# Substitutions in a minibinder against a Bacteroidales tetratricopeptide repeat protein

The binder covered a mostly helical surface of a tetratricopeptide repeat protein from Bacteroidales. This surface ran from a polar region bearing lysine and arginine side chains to a hydrophobic patch near the C terminus.

Target sequence: MEQLNTIKELINQGSVEGAIQRLDQMLQTDFPGKDEAYYLRGNAYRKLGNWQQALNNYRYAIDLNPESPAQQAHQMVMDILNFFNKDMYNQ

Starting sequence of the 90-residue minibinder: SKLDRRRIERFIDRLVKILKEYDSDEYIDAFELFLEFYKLSDKEIRKFIREEFKKLVKKYFKVDSKIKDALEDVLKEMDDYEDELEDDDQ

Computed backbone of the complex, before any changes:
Amino acid sequence: MEQLNTIKELINQGSVEGAIQRLDQMLQTDFPGKDEAYYLRGNAYRKLGNWQQALNNYRYAIDLNPESPAQQAHQMVMDILNFFNKDMYNQ
Amino acid sequence: SKLDRRRIERFIDRLVKILKEYDSDEYIDAFELFLEFYKLSDKEIRKFIREEFKKLVKKYFKVDSKIKDALEDVLKEMDDYEDELEDDDQ
């Protein structure tokens, strides 16, 4: 509970590697709010530029909670990647 | 291109939907992601996005101040980015 709020703050401050390490440890256990933990790990990977891991973690969050904000984040990342894939390769 | 314009309009529509559905934590994440898209876009796409945001600010003026102010904040970030680019081209 308080651990997820602390992790959110780490991500917002740019301490994304530390946030991921804490989320990795939490996600090896059972606790309420696993969908939010996956969403936060998706956000952290996105900020690192690891788009594939961001999408993977957003999907995990969606599987646990179809109403997760990860649903919109996943779609936005997909739209961005699809948009630029064509433009970047045509140069 | 005409296809790119329709895709951009859909991106912007999704962003407005997120503003309406979520609290500040979630839509700030969406705005940050959209600004990354904006900064990666070429000059003509960036101009089109700014013009669409100006239309949306007008649309929500005296209709919904939360949405208007959020869109204005993002538009200001876009204008600041363009000012940096113009200084480099002189």

The binder's first helix lay along target Gln72, Gln75, Asp79 and Phe83. Its second stretched from target Lys8, Tyr39 and Asn43 across Met76 and Ile80 to Phe84, and its third touched Phe83.

All structures and binding effects here were computed, and confirming them would take experiments. Each mutant was made from, and compared with, the baseline, meaning the best design up to that point.

## Tyrosine in place of Phe11, glutamine in place of Ala30, tryptophan in place of Glu32

With Tyr11, Gln30 and Trp32 on the binder, predicted binding went down against the starting design. Originally, binder Phe11 rested on target Asp79 and Phe83, Ala30 lay against target Met76, and Glu32 formed a salt bridge with target Lys47. The mutant could not be placed reliably on the target. Added bulk or the lost charge may have been responsible.

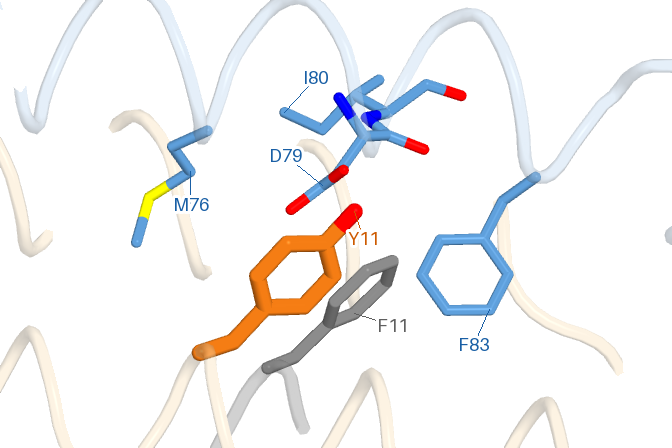
Tyrosine (orange) in place of binder Phe11 (gray), with target Met76, Asp79, Ile80 and Phe83 in blue. These views use one predicted model apiece and draw its polar contacts as dashes; the description keeps to bonds found in a majority of the models.

## Asparagine in place of Asp29

For the Asn29 mutant, the interface was predicted to bind better, and this became the baseline. Aspartate had hydrogen-bonded to target Tyr39 and Asn43, whereas asparagine bonded to Asn43, Arg46 and Tyr58 and also packed against Asn43. An amide can both donate and accept hydrogen bonds, which may have suited this polar cluster. Elsewhere, binder Arg14 and Ile18 gained contact with target Met76, and binder Glu36 with target Trp51.

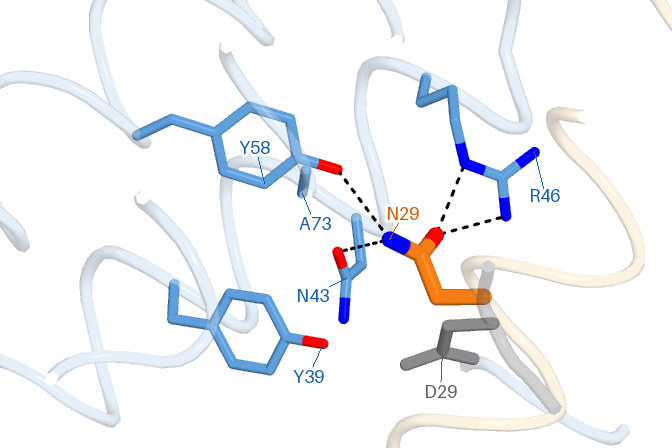
Asparagine in place of binder Asp29, with target Tyr39, Asn43, Arg46 and Tyr58.

## Alanine in place of Arg7, isoleucine in place of Arg14

Against the target, the Ala7/Ile14 mutant was predicted to perform far worse than the baseline. Binder Arg7 had touched target Phe83 and paired with Asp87. Binder Arg14 had formed a salt bridge with target Asp79, hydrogen-bonded to Gln72 and lain along Gln75 and Met76. No dependable complex emerged, plausibly because neither replacement could pair with an aspartate.

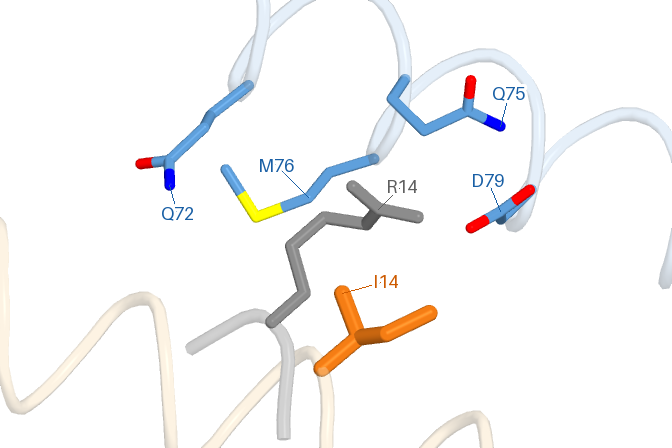
Isoleucine in place of binder Arg14, with target Gln72, Gln75, Met76 and Asp79.

## Valine in place of Ile28

Val28 on the binder left predicted binding flat against the baseline and was not kept. Isoleucine had only grazed target Asn12, and the shorter valine made no lasting contact, so there was probably little to lose.

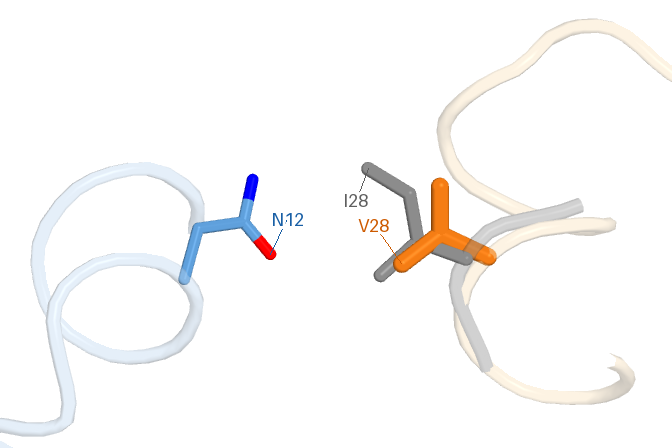
Valine in place of binder Ile28, with target Asn12.

## Phenylalanine in place of Arg14

For the Phe14 mutant, the interface was predicted to bind far worse, and the binder's position became uncertain. This substitution isolated position 14. A phenyl ring offers packing surface but cannot reproduce arginine's salt bridge to target Asp79 or its hydrogen bond to Gln72, suggesting that those polar interactions mattered.

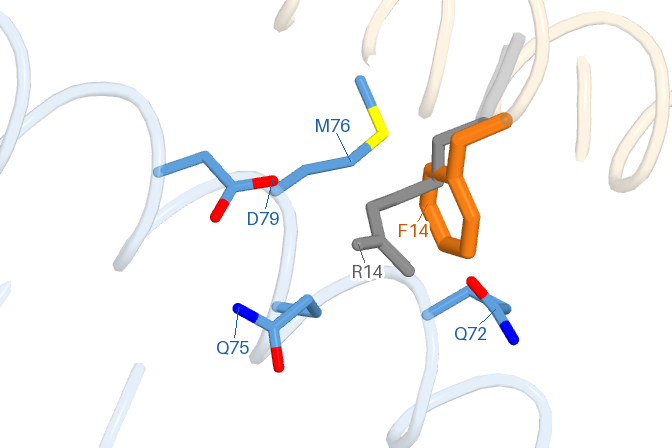
Phenylalanine in place of binder Arg14, overlaid on the earlier pose, with target Gln72, Gln75, Met76 and Asp79.

## Isoleucine in place of Glu36

The Ile36 mutant performed better than the baseline in the predictions and was carried forward. Both side chains lay against target Trp51, but a branched hydrocarbon was probably a better neighbour for the indole ring than a carboxylate, which is costly to shield from water. Binder Phe11 also gained contact with target Met76.

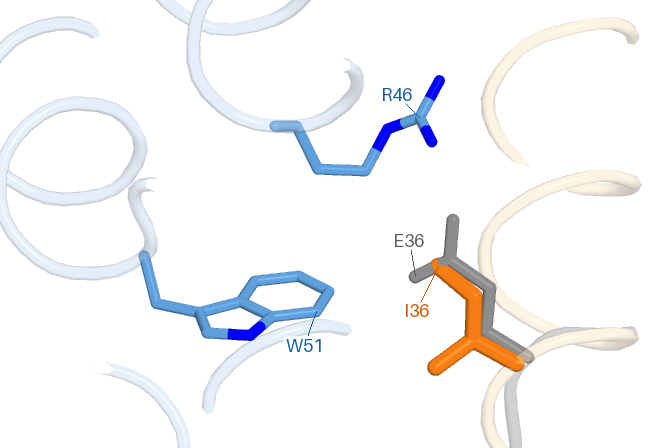
Isoleucine in place of binder Glu36, with target Arg46 and Trp51.

## Tryptophan in place of both Glu32 and Phe34

With Trp32 and Trp34 on the binder, predicted binding fell far below the baseline. Binder Glu32 had formed salt bridges with target Arg46 and Lys47, while Phe34 only brushed target Met76. Without a trustworthy model of the mutant complex, the lost charge and crowding by the larger rings both remained possible causes.

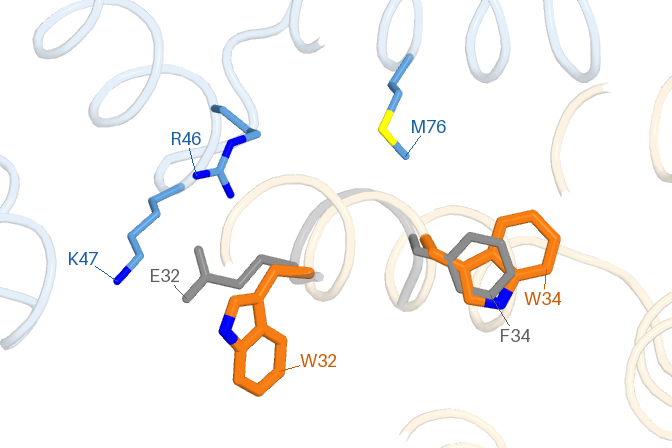
Tryptophan in place of binder Glu32 and Phe34, with target Arg46, Lys47 and Met76.

## Proline in place of Arg14, arginine in place of Glu26, serine in place of Phe37

For the Pro14/Arg26/Ser37 mutant, the interface was predicted to bind far worse, and no clear binding mode emerged. Binder Arg14 had paired with target Asp79, Glu26 had touched target Pro69, and Phe37 had covered target Ile80, Phe83 and Phe84. Any of the substitutions could have hurt: proline disrupts helices, arginine reversed a charge, and serine offers little hydrophobic surface.

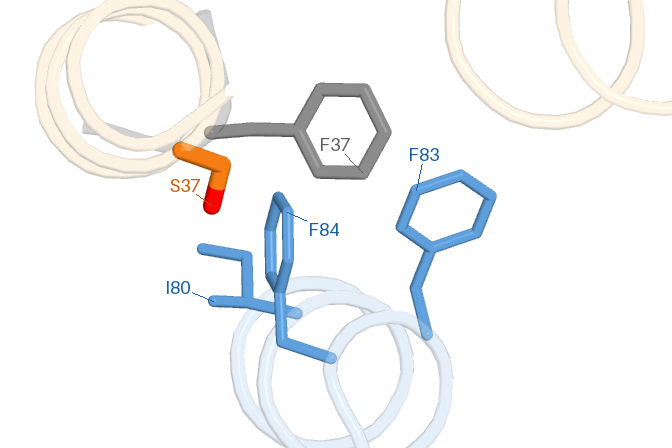
Serine in place of binder Phe37, overlaid on the earlier pose, with target Ile80, Phe83 and Phe84.

## Valine in place of Arg7, tryptophan in place of Asn29

Against the target, the Val7/Trp29 mutant was computed to perform far worse than the baseline. Valine kept arginine's contact with target Phe83 but lost its hydrogen bond to the Asn82 backbone. Tryptophan bonded to target Tyr39, giving up Asn43, Arg46 and Tyr58. Binder Phe11 also lost target Met76, and binder Arg14 lost target Gln72 and Gln75, so the large ring may have displaced the binder.

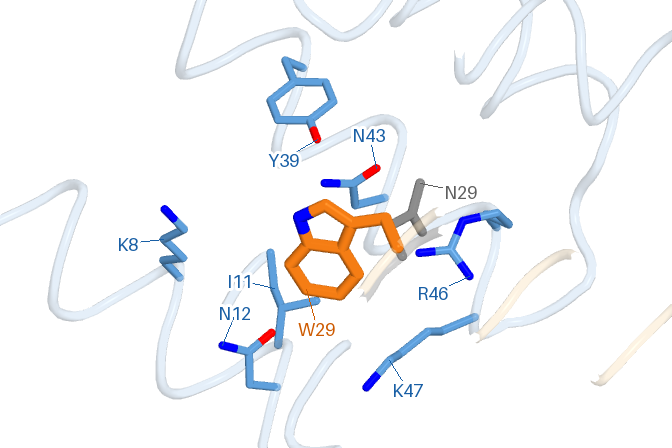
Tryptophan in place of binder Asn29, with target residues including Tyr39, Asn43 and Arg46.

## Phenylalanine in place of Tyr22, leucine in place of Glu32

Phe22 and Leu32 on the binder sent predicted binding sharply down from the baseline and left the complex poorly defined. Binder Tyr22, in a loop, had rested on target Pro69, which phenylalanine could in principle also do. Losing the salt bridges from Glu32 to target Arg46 and Lys47 seemed the likelier cause, though neither substitution was tested alone.

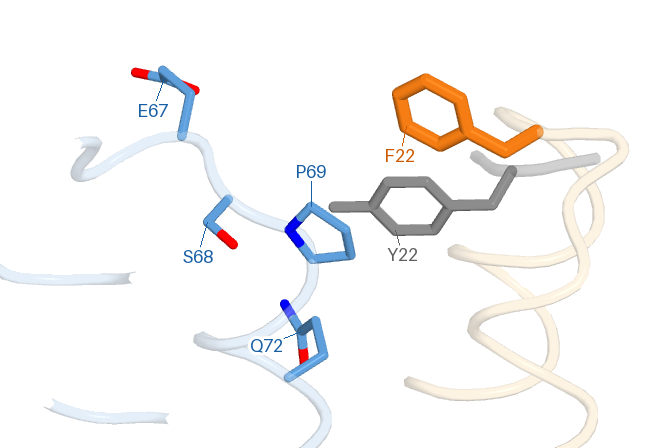
Phenylalanine in place of binder Tyr22, overlaid on the earlier pose, with target Glu67, Ser68, Pro69 and Gln72.

## Lysine in place of Arg7, aspartate in place of Glu26, lysine in place of Ile45

For the Lys7/Asp26/Lys45 mutant, the interface was predicted to bind better, and all three substitutions were kept. Both lysines touched target Phe83, as their predecessors had. Position 26 exchanged contact with target Pro69 for a salt bridge to Lys8 and a hydrogen bond through its own backbone to Tyr39. That was the most visible change, but its contribution could not be separated from the lysines'.

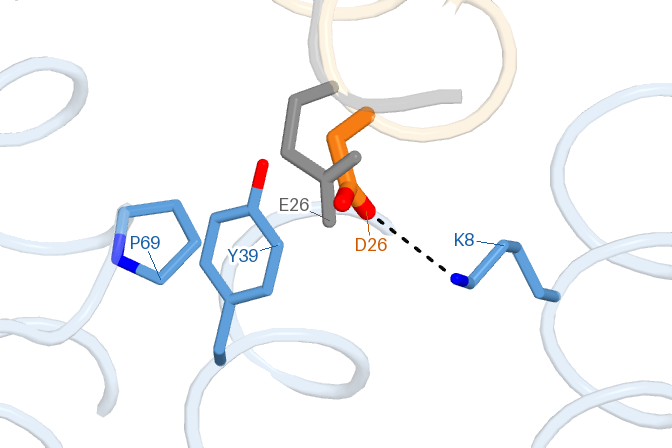
Aspartate in place of binder Glu26, with target Lys8, Tyr39 and Pro69.

## Glutamine in place of Asp4, asparagine in place of Phe11, isoleucine in place of Arg14

The Gln4/Asn11/Ile14 mutant was predicted to perform far worse than the baseline and had no reliable placement. On the binder's first helix, Asp4 had touched target Phe83, and Phe11 had nestled against target Met76, Asp79 and Ile80. Removing that ring together with the Arg14 salt bridge probably stripped away much of the helix's hold.

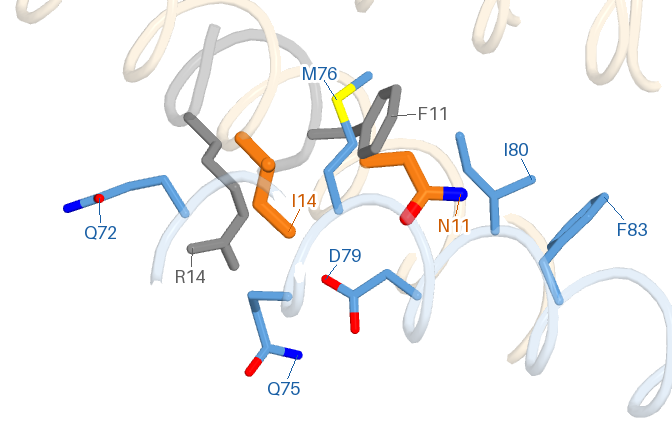
Isoleucine in place of binder Arg14 and asparagine in place of Phe11, with target residues including Met76, Asp79 and Ile80.

## Arginine in place of Lys7, tryptophan in place of Phe34

With Arg7 and Trp34 on the binder, computed binding dropped steeply against the baseline. Position 7 still touched target Phe83, while position 34 lost its marginal contact with Met76. Binder Asp26 now bonded to target Tyr39 through its side chain instead of its backbone, and touched Pro69. These small shifts did not explain so large a loss. Since earlier baselines carried Arg7, suspicion fell tentatively on Trp34.

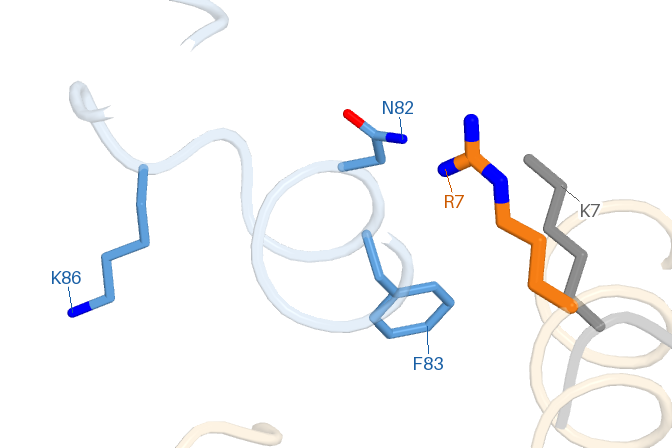
Arginine in place of binder Lys7, with target Asn82, Phe83 and Lys86.

## Glutamate in place of Asp26, glutamine in place of Ala30, methionine in place of Phe37

For the Glu26/Gln30/Met37 mutant, the interface was predicted to bind far worse, with no convincing arrangement of the two proteins. Binder Asp26 had engaged target Lys8 and Tyr39, Ala30 had sat against target Met76, and Phe37 had covered the hydrophobic patch. Glutamine may have been too large for alanine's space, but the three effects were confounded.

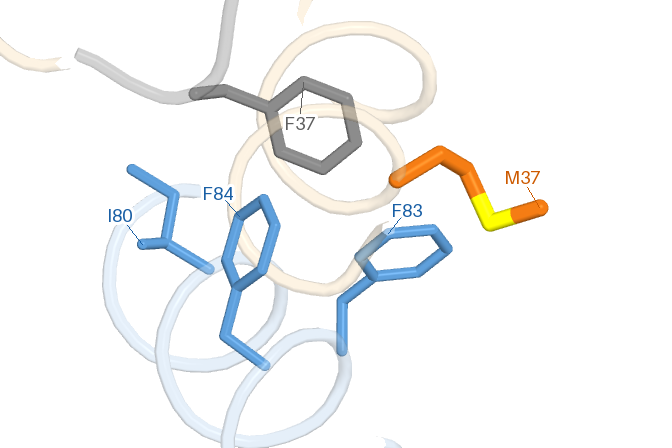
Methionine in place of binder Phe37, overlaid on the earlier pose, with target Ile80, Phe83 and Phe84.

## Methionine in place of Phe37

Against the target, the Met37 single mutant was predicted to perform far worse than the baseline. Methionine still reached target Ile80 and Phe84 but lost Phe83, and a new contact between binder Asp26 and target Pro69 did not compensate. A broad, rigid ring apparently spanned this patch better than a flexible hydrophobic chain.

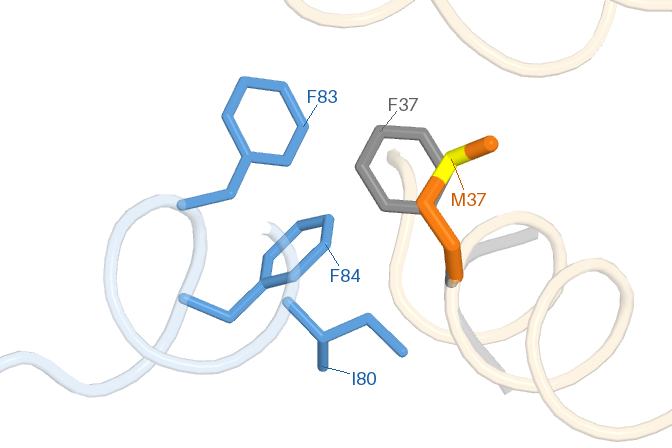
Methionine in place of binder Phe37, with target Ile80, Phe83 and Phe84.

## Lysine in place of Glu51

Lys51 on the binder left expected binding about level with the baseline and was not retained. Neither side chain at this third-helix position made persistent contact with the target, which probably explained why reversing the charge mattered so little.

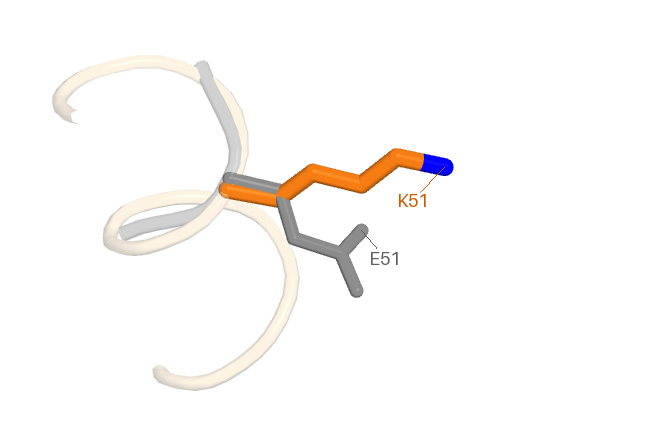
Lysine in place of binder Glu51, with no target residue close enough to draw.

## Glutamate in place of Asp26, aspartate in place of Asn29, glutamate in place of Ile36

For the Glu26/Asp29/Glu36 mutant, which restored three starting residues, the interface was predicted to bind far worse. Glu26 traded target Lys8 and Tyr39 for Pro69. Asp29 bonded to target Tyr39 instead of Asn43, Arg46 and Tyr58, and Glu36 left target Trp51 for a salt bridge with Arg46. Binder Leu33 gained target Ala73 but lost Ile80, while binder Tyr22 and Ile28 lost target Pro69 and Asn12, respectively. The new salt bridge apparently could not offset these losses.

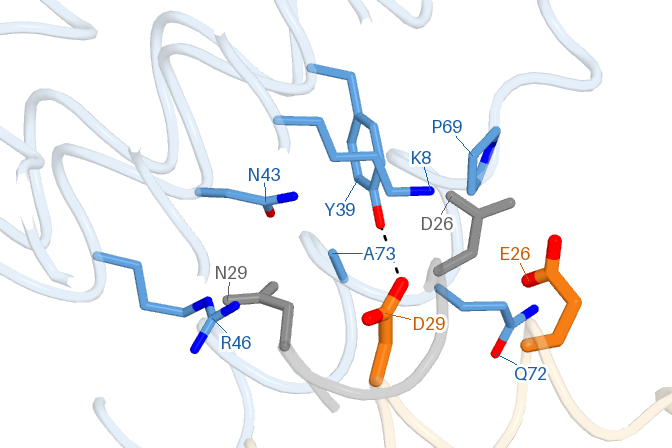
Aspartate in place of binder Asn29 and glutamate in place of Asp26, with target residues including Lys8, Tyr39, Asn43 and Pro69.

## Aspartate in place of Lys20, histidine in place of Tyr27

The Asp20/His27 mutant was predicted to perform better than the baseline and replaced it. Neither position held a steady contact with the target before or after, so any effect was presumably indirect. New contacts joined binder Arg14 to target Asp79 and binder Lys17 to target Gln72, and binder Tyr22 hydrogen-bonded to the backbone of target Glu67. Hydrogen bonds from Arg14 to target Gln72 and from the Asp26 backbone to target Tyr39 disappeared.

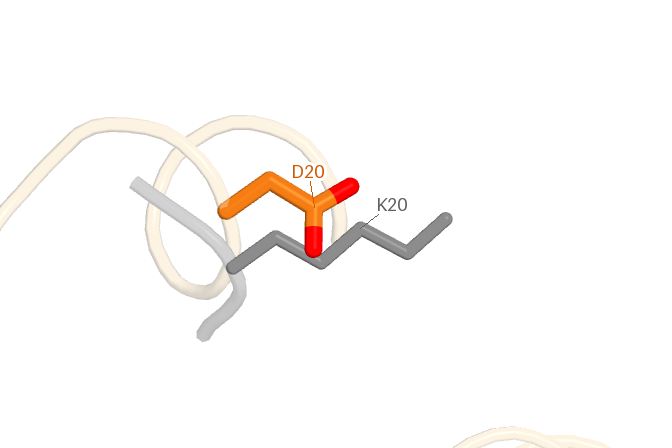
Aspartate in place of binder Lys20, with no target residue close enough to draw.

## The resulting design

The best design overall carried Lys7, Asp20, Asp26, His27, Asn29, Ile36 and Lys45. It was predicted to bind far better than the starting design, and its interface was modelled with confidence.

Final sequence: SKLDRRKIERFIDRLVKILDEYDSDDHINAFELFLIFYKLSDKEKRKFIREEFKKLVKKYFKVDSKIKDALEDVLKEMDDYEDELEDDDQ

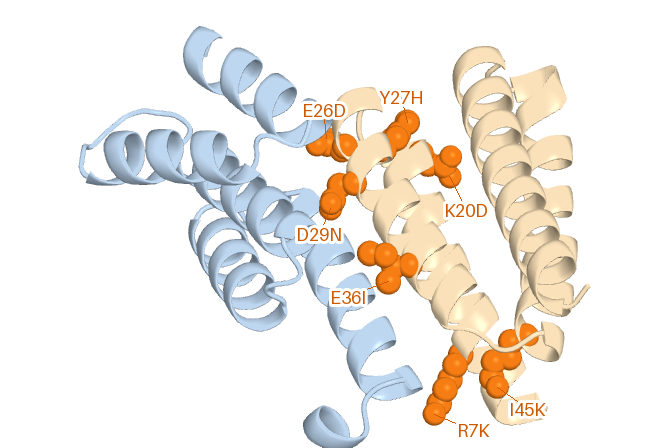
The final complex, with the target pale blue, the binder pale orange and side chains that differ from the start as orange spheres.

## What the predictions favored against this target

Over the hydrophobic surface, the predictions favored phenylalanine at binder position 37, spanning target Ile80, Phe83 and Phe84, and nonpolar isoleucine at 36 against target Trp51. Binder Phe11 and Leu33 also covered target Met76 and Ile80, although Phe11 was never changed alone and Leu33 was never changed at all.

Among polar contacts, they favored arginine at binder position 14 opposite target Asp79, and a small neutral amide at 29 facing target Asn43, Arg46 and Tyr58. Glutamate at 32, beside target Arg46 and Lys47, and aspartate at 26, beside target Tyr39, were supported only by combined substitutions.

The predictions argued most directly against a nonpolar replacement for binder Arg14, methionine in place of Phe37, and the original acids at 29 and 36. With less certainty, they also favored avoiding bulkier side chains at 29, 30 and 34, and preserving the negative charge at 32.